Client: My target is 3-hydroxyacyl-ACP dehydratase from Actinomycetes: MSETSAGAAELKRRLPHRHPMLLLDRVVQVEPGARLTARKAVTCNEPWYERLADDAAERDHDYPAVLLVESCCQAAGLLATWDAPVPDARGGRVMLFGGISGVRFTGRVRPGDVVEHQVRLTRSFADTVIFEGRSTVGDETVMEIEQLVIAFRPGSGLATATPATADRA

My starting design is a 66-residue minibinder: MYVVVGKNFVIRVRDVPSEDGEPYYLGNLIFEKDGEIKIISKKKKQKTSEDMAEVMLKELEKELNQ

Where do they meet?

Consultant: The binder's strands cover a largely nonpolar surface: the target's loop around His17 and Met21, its helical Trp48, Val66 and Leu67, and strand residues including Val94, Leu96 and Phe97. Binder Arg12 forms a salt bridge with target Glu70. All structures and binding outcomes here are computed, not measured.

Client: What's the predicted outcome of mutating the binder's phenylalanine 9 to isoleucine?

Consultant: A large reduction. Phe9, on strand 2, only grazes target Val66, yet this candidate has no reliable bound position. The ring may support the binder's own fold.

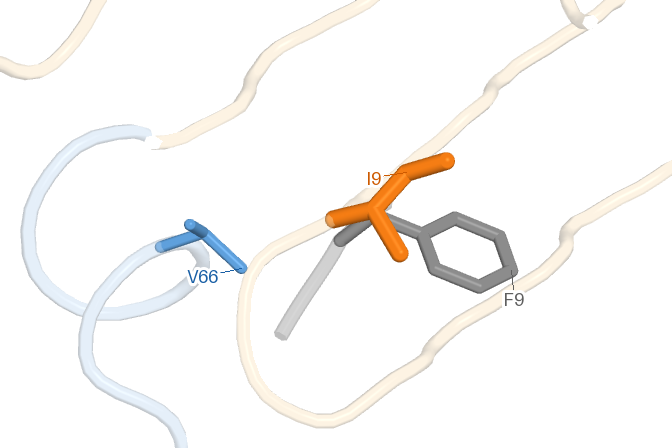
Phenylalanine 9 to isoleucine beside target Val66, with the old side chain gray, the new one orange and the target blue. Dashes in these pictures mark polar contacts in a single prediction; the discussion ignores those that don't recur across predictions.

Client: Which direction does predicted binding move with valine 5 to tyrosine?

Consultant: It stays about flat. Either side chain rests against target Trp48 from strand 1. The binder shifts, trading contacts elsewhere without clear benefit, so Val5 stays.

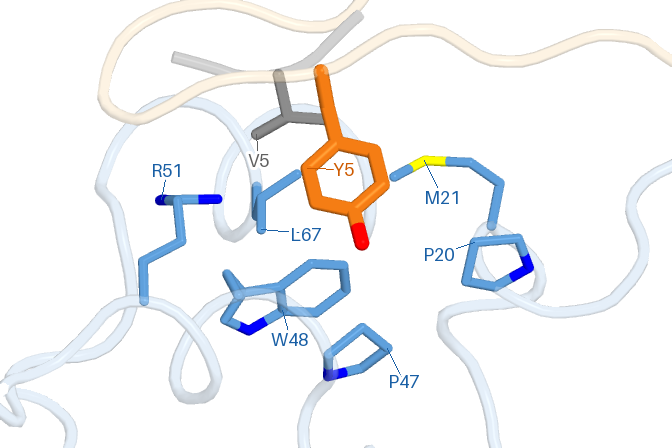
Valine 5 to tyrosine, with target residues including Met21, Trp48 and Leu67.

Client: With asparagine 8 to isoleucine and tyrosine 24 to isoleucine, would you expect a stronger or weaker binder?

Consultant: Weaker. Asn8, in a loop, brushes target Val66, while Tyr24, on strand 3, has no consistent partner. The candidate cannot be placed with confidence, and neither mutation can be blamed alone.

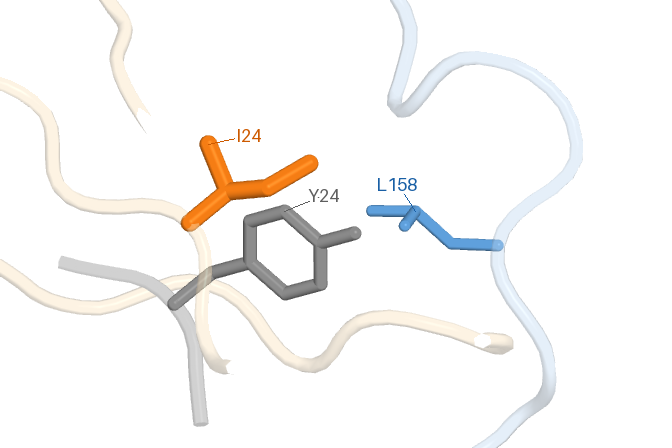
Tyrosine 24 to isoleucine, with target Leu158.

Client: Is glutamate 19 to glutamine predicted to be better, worse or a tie?

Consultant: A tie. This loop position gives up a faint contact with target Ser156, and binder Leu26 leaves target Val94 as the pose shifts. The start remains the best design so far.

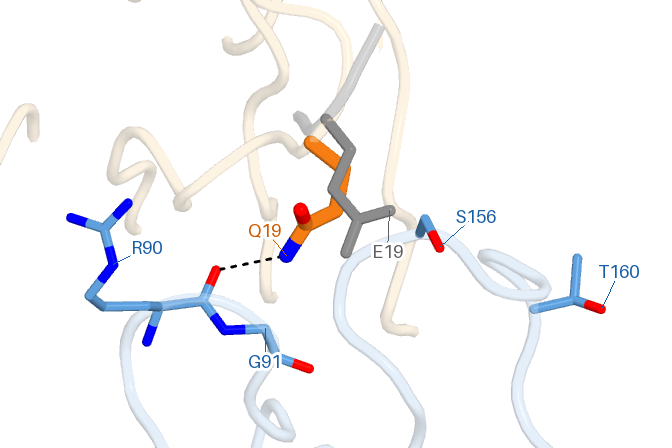
Glutamate 19 to glutamine, with target Arg90, Gly91, Ser156 and Thr160.

Client: Does valine 5 to leucine, with aspartate 20 to asparagine, sacrifice binding strength?

Consultant: No, predicted strength improves greatly, and both mutations carry forward. Leu5 keeps target Trp48 and also reaches Leu67, although binder Arg12 loses target Phe97. Loop position 20 has no lasting contact either way. Leucine's longer nonpolar reach is the likelier cause, but no candidate isolates it.

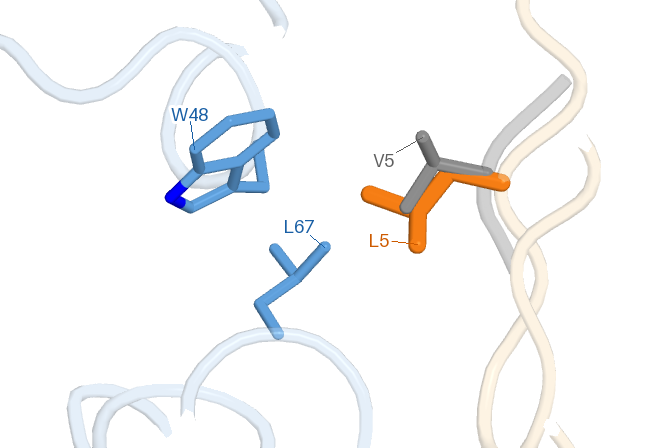
Valine 5 to leucine, with target Trp48 and Leu67.

Client: What's the computed outcome of arginine 14 to phenylalanine?

Consultant: A large reduction from the best design so far. This strand 2 residue moves from target Pro16 to Val94, and the binder shifts. Despite gains elsewhere, its hold on the target's loop loosens, which may explain the drop: binder Met1 leaves Met21, Val3 leaves Pro20, and Arg12 loses its hydrogen bond to His17.

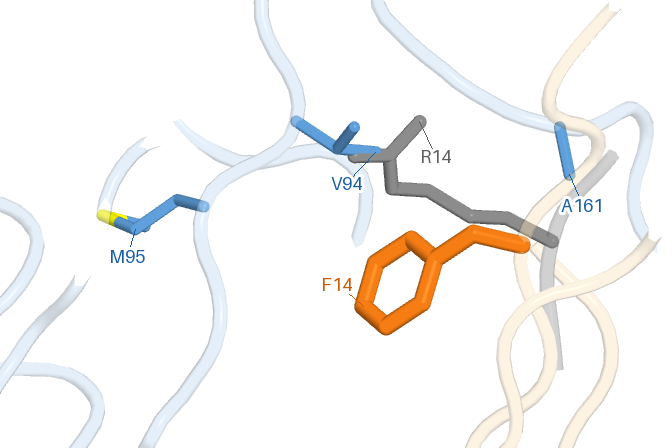
Arginine 14 to phenylalanine, with target Val94, Met95 and Ala161 and the old binder laid onto the new pose.

Client: Which way does modelled binding go with asparagine 8 to leucine?

Consultant: Sharply downward. Asn8 hardly meets target Val66, but without it no dependable pose emerges. Both candidates with a nonpolar residue here fare poorly, so asparagine may help shape the loop.

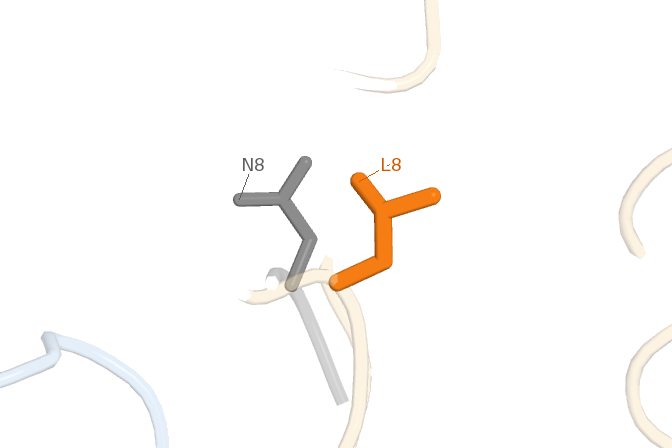
Asparagine 8 to leucine, laid onto the earlier design's pose, with no target residue close enough to draw.

Client: Would glutamate 32 to glutamine give a stronger or weaker binder?

Consultant: Neither; the prediction is comparable, so Glu32 stays. From strand 3 it skims target Val66, and glutamine adds only glancing contacts with Ala65 and Phe105.

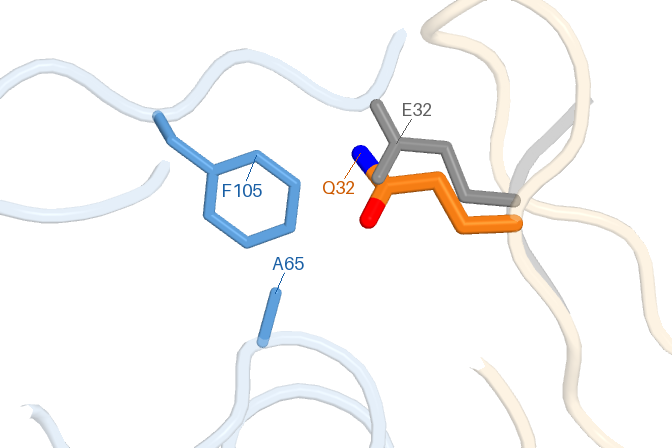
Glutamate 32 to glutamine, with target Ala65 and Phe105.

Client: How would you tag phenylalanine 9 to threonine: better, worse or tie?

Consultant: Far worse, by prediction. As with isoleucine, the binder's placement becomes uncertain. Losing a marginal contact with target Val66 hardly explains that.

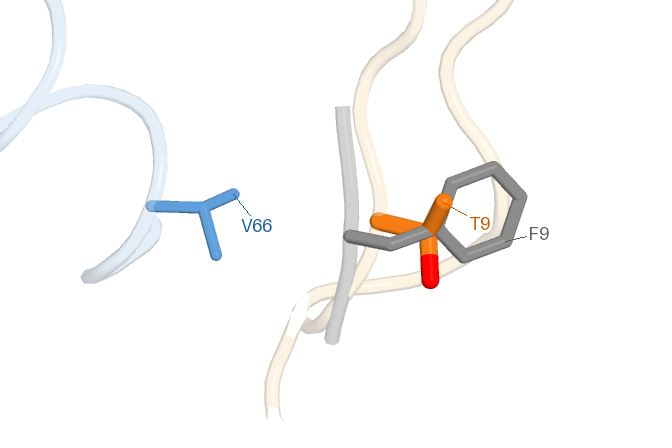
Phenylalanine 9 to threonine, with target Val66.

Client: Does lysine 43 to leucine cost binding strength?

Consultant: No, predicted strength improves, making this the best design so far. Lys43, on strand 4, hydrogen-bonds to the backbone of target Pro154, whereas leucine lies against target Leu158. Nonpolar packing may be worth more here than a bond that competes with water.

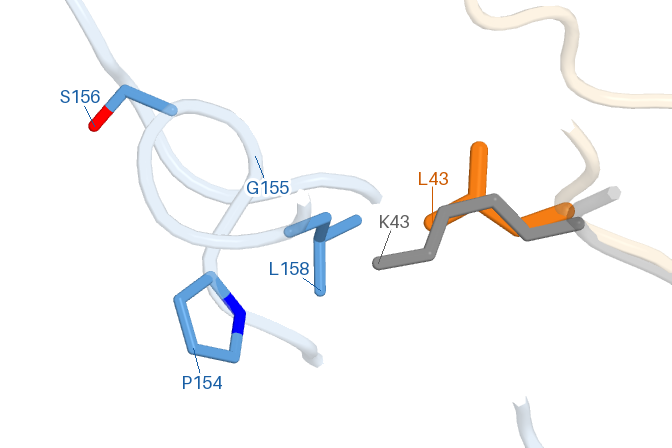
Lysine 43 to leucine, with target Pro154, Gly155, Ser156 and Leu158.

Client: What's the expected outcome of phenylalanine 9 to glutamine plus leucine 26 to glutamate?

Consultant: A large reduction, with no trustworthy pose. Leu26, on strand 3, normally covers target Val94 and Leu96, where a charge would probably fit badly. But replacing Phe9 is already damaging in other candidates, so glutamate's share is unknown.

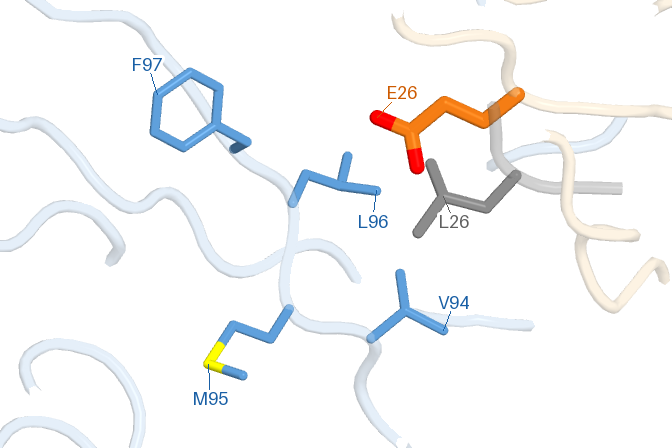
Leucine 26 to glutamate, with target Val94, Met95, Leu96 and Phe97.

Client: Which direction does computed binding move with arginine 12 to isoleucine?

Consultant: Upward, and the mutation is kept. This strand 2 position gives up the salt bridge to target Glu70 and its contacts with His17, but still packs against Met21 and Glu70. Binder Ser41 gains packing with target Phe97, while Val10 loses target Met21. Arginine's polar bonds may not have repaid the cost of burying its charge.

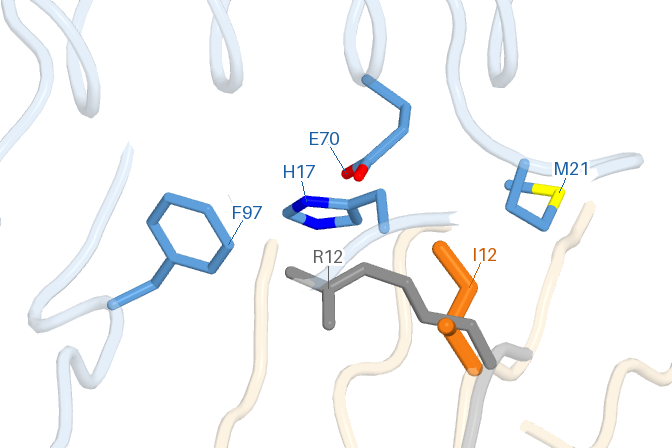
Arginine 12 to isoleucine, with target His17, Met21, Glu70 and Phe97.

Client: On this design, would arginine 14 to phenylalanine make a stronger or weaker binder?

Consultant: Stronger, in the prediction, and it becomes the best design so far. A salt bridge to target Asp88 goes, but the ring lies against target Pro16 and His17, and binder Met1 reaches target Arg18 in the shifted pose. The same mutation fares badly before positions 12 and 43 change. Plausibly, removing Arg12 frees room beside His17.

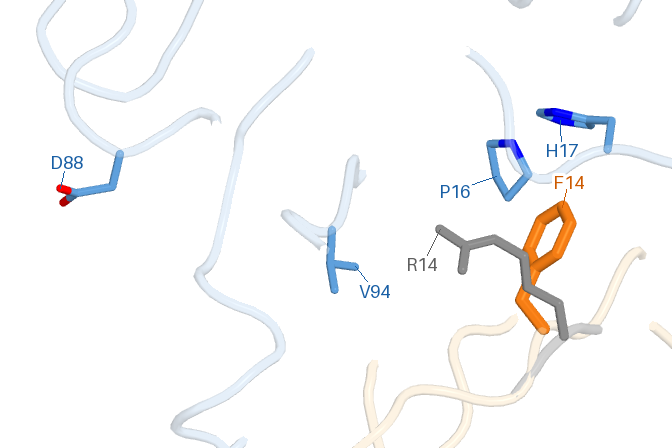
Arginine 14 to phenylalanine, with target Pro16, His17, Asp88 and Val94.

Client: Better, worse or tie for valine 10 to tryptophan?

Consultant: Worse, as modelled. From strand 2, tryptophan keeps target Val66 and Leu67, adding Met21, Glu70 and a hydrogen bond to Val66's backbone. However, binder Leu5, Ile12 and Ile30 lose target Leu67, Glu70 and Val69 respectively. The bulky ring seems to crowd out its neighbours.

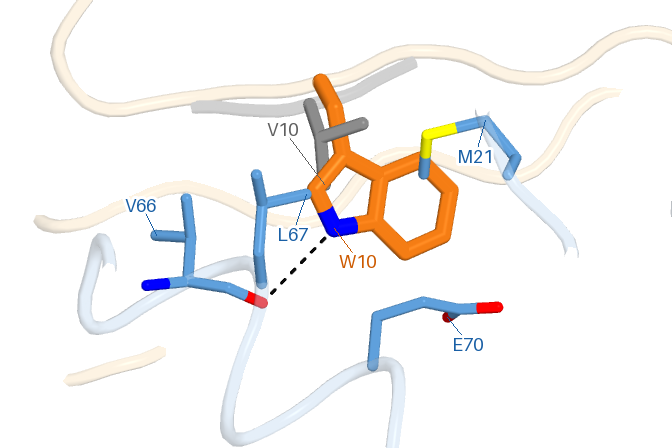
Valine 10 to tryptophan, with target Met21, Val66, Leu67 and Glu70.

Client: Does phenylalanine 9 to isoleucine, with serine 41 to phenylalanine, sacrifice strength?

Consultant: Yes, predicted strength falls steeply. Ile9 still grazes target Val66. On strand 4, Phe41 keeps target Leu96 and meets Gly98, but loses serine's packing and backbone hydrogen bond with Phe97. That may hurt, though removing Phe9 could account for the fall by itself.

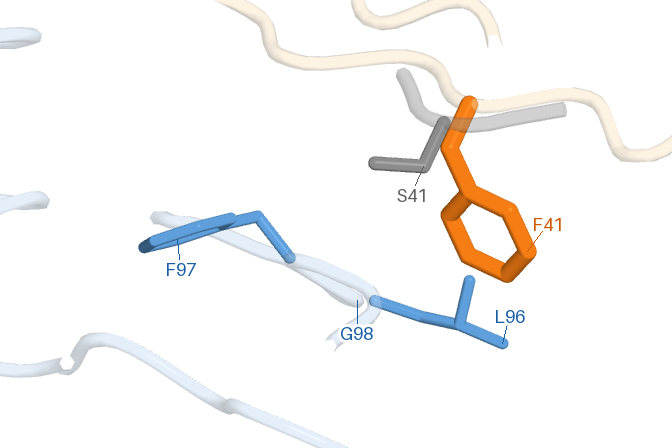
Serine 41 to phenylalanine, with target Leu96, Phe97 and Gly98.

Client: What's the predicted outcome of leucine 43 to methionine?

Consultant: No meaningful shift. The side chain exchanges target Leu158 for Val94, one nonpolar partner for another, so Leu43 stays.

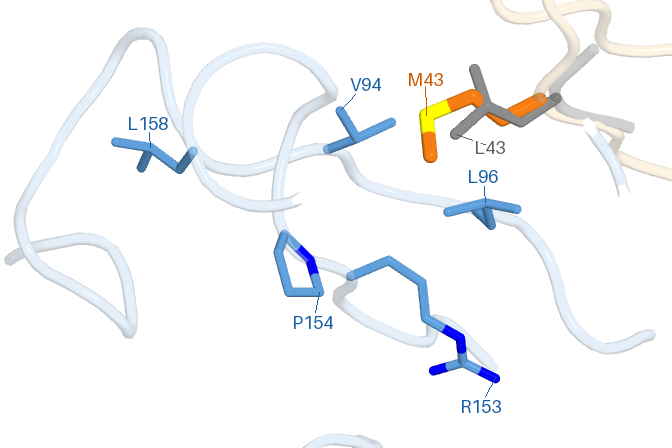
Leucine 43 to methionine, with target residues including Val94, Leu96 and Leu158.

Client: Which design is best overall?

Consultant: The one carrying Leu5, Ile12, Phe14, Asn20 and Leu43. It is predicted to bind far better than the start, with a confidently modelled interface: MYVVLGKNFVIIVFDVPSENGEPYYLGNLIFEKDGEIKIISKLKKQKTSEDMAEVMLKELEKELNQ

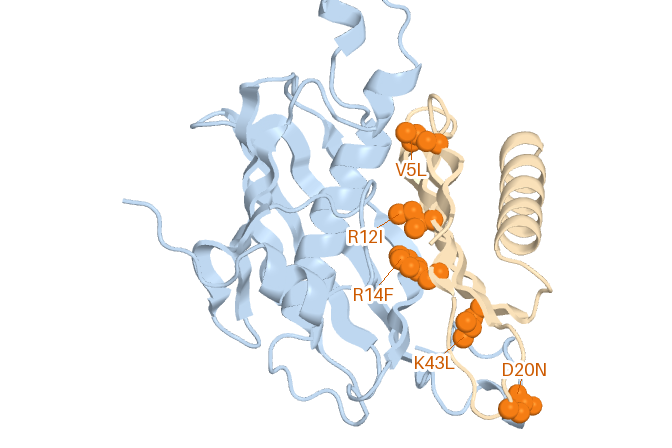
The final complex, with the target pale blue, the binder pale orange and side chains that differ from the start as orange spheres.

Client: So what does this target want from a binder?

Consultant: The predictions favor medium-sized nonpolar side chains over the target's helices: binder Leu5 against Trp48 and Leu67, with Val10, Ile12 and Ile30 along the stretch from Val66 to Glu70. They favor Phe14 against target Pro16 and His17, though only in the design already holding Ile12 and Leu43. Binder Leu26, Ile37 and Ile39 cover the target's strands, small polar Ser41 bonds to the backbone of target Phe97, and position 43 suits leucine or methionine.

They argue against tryptophan's bulk at position 10, and against replacing Phe9 or making Asn8 nonpolar, however little those two touch the target. A charge at 26 and a ring at 41 also look risky, although each appears only alongside a Phe9 mutation.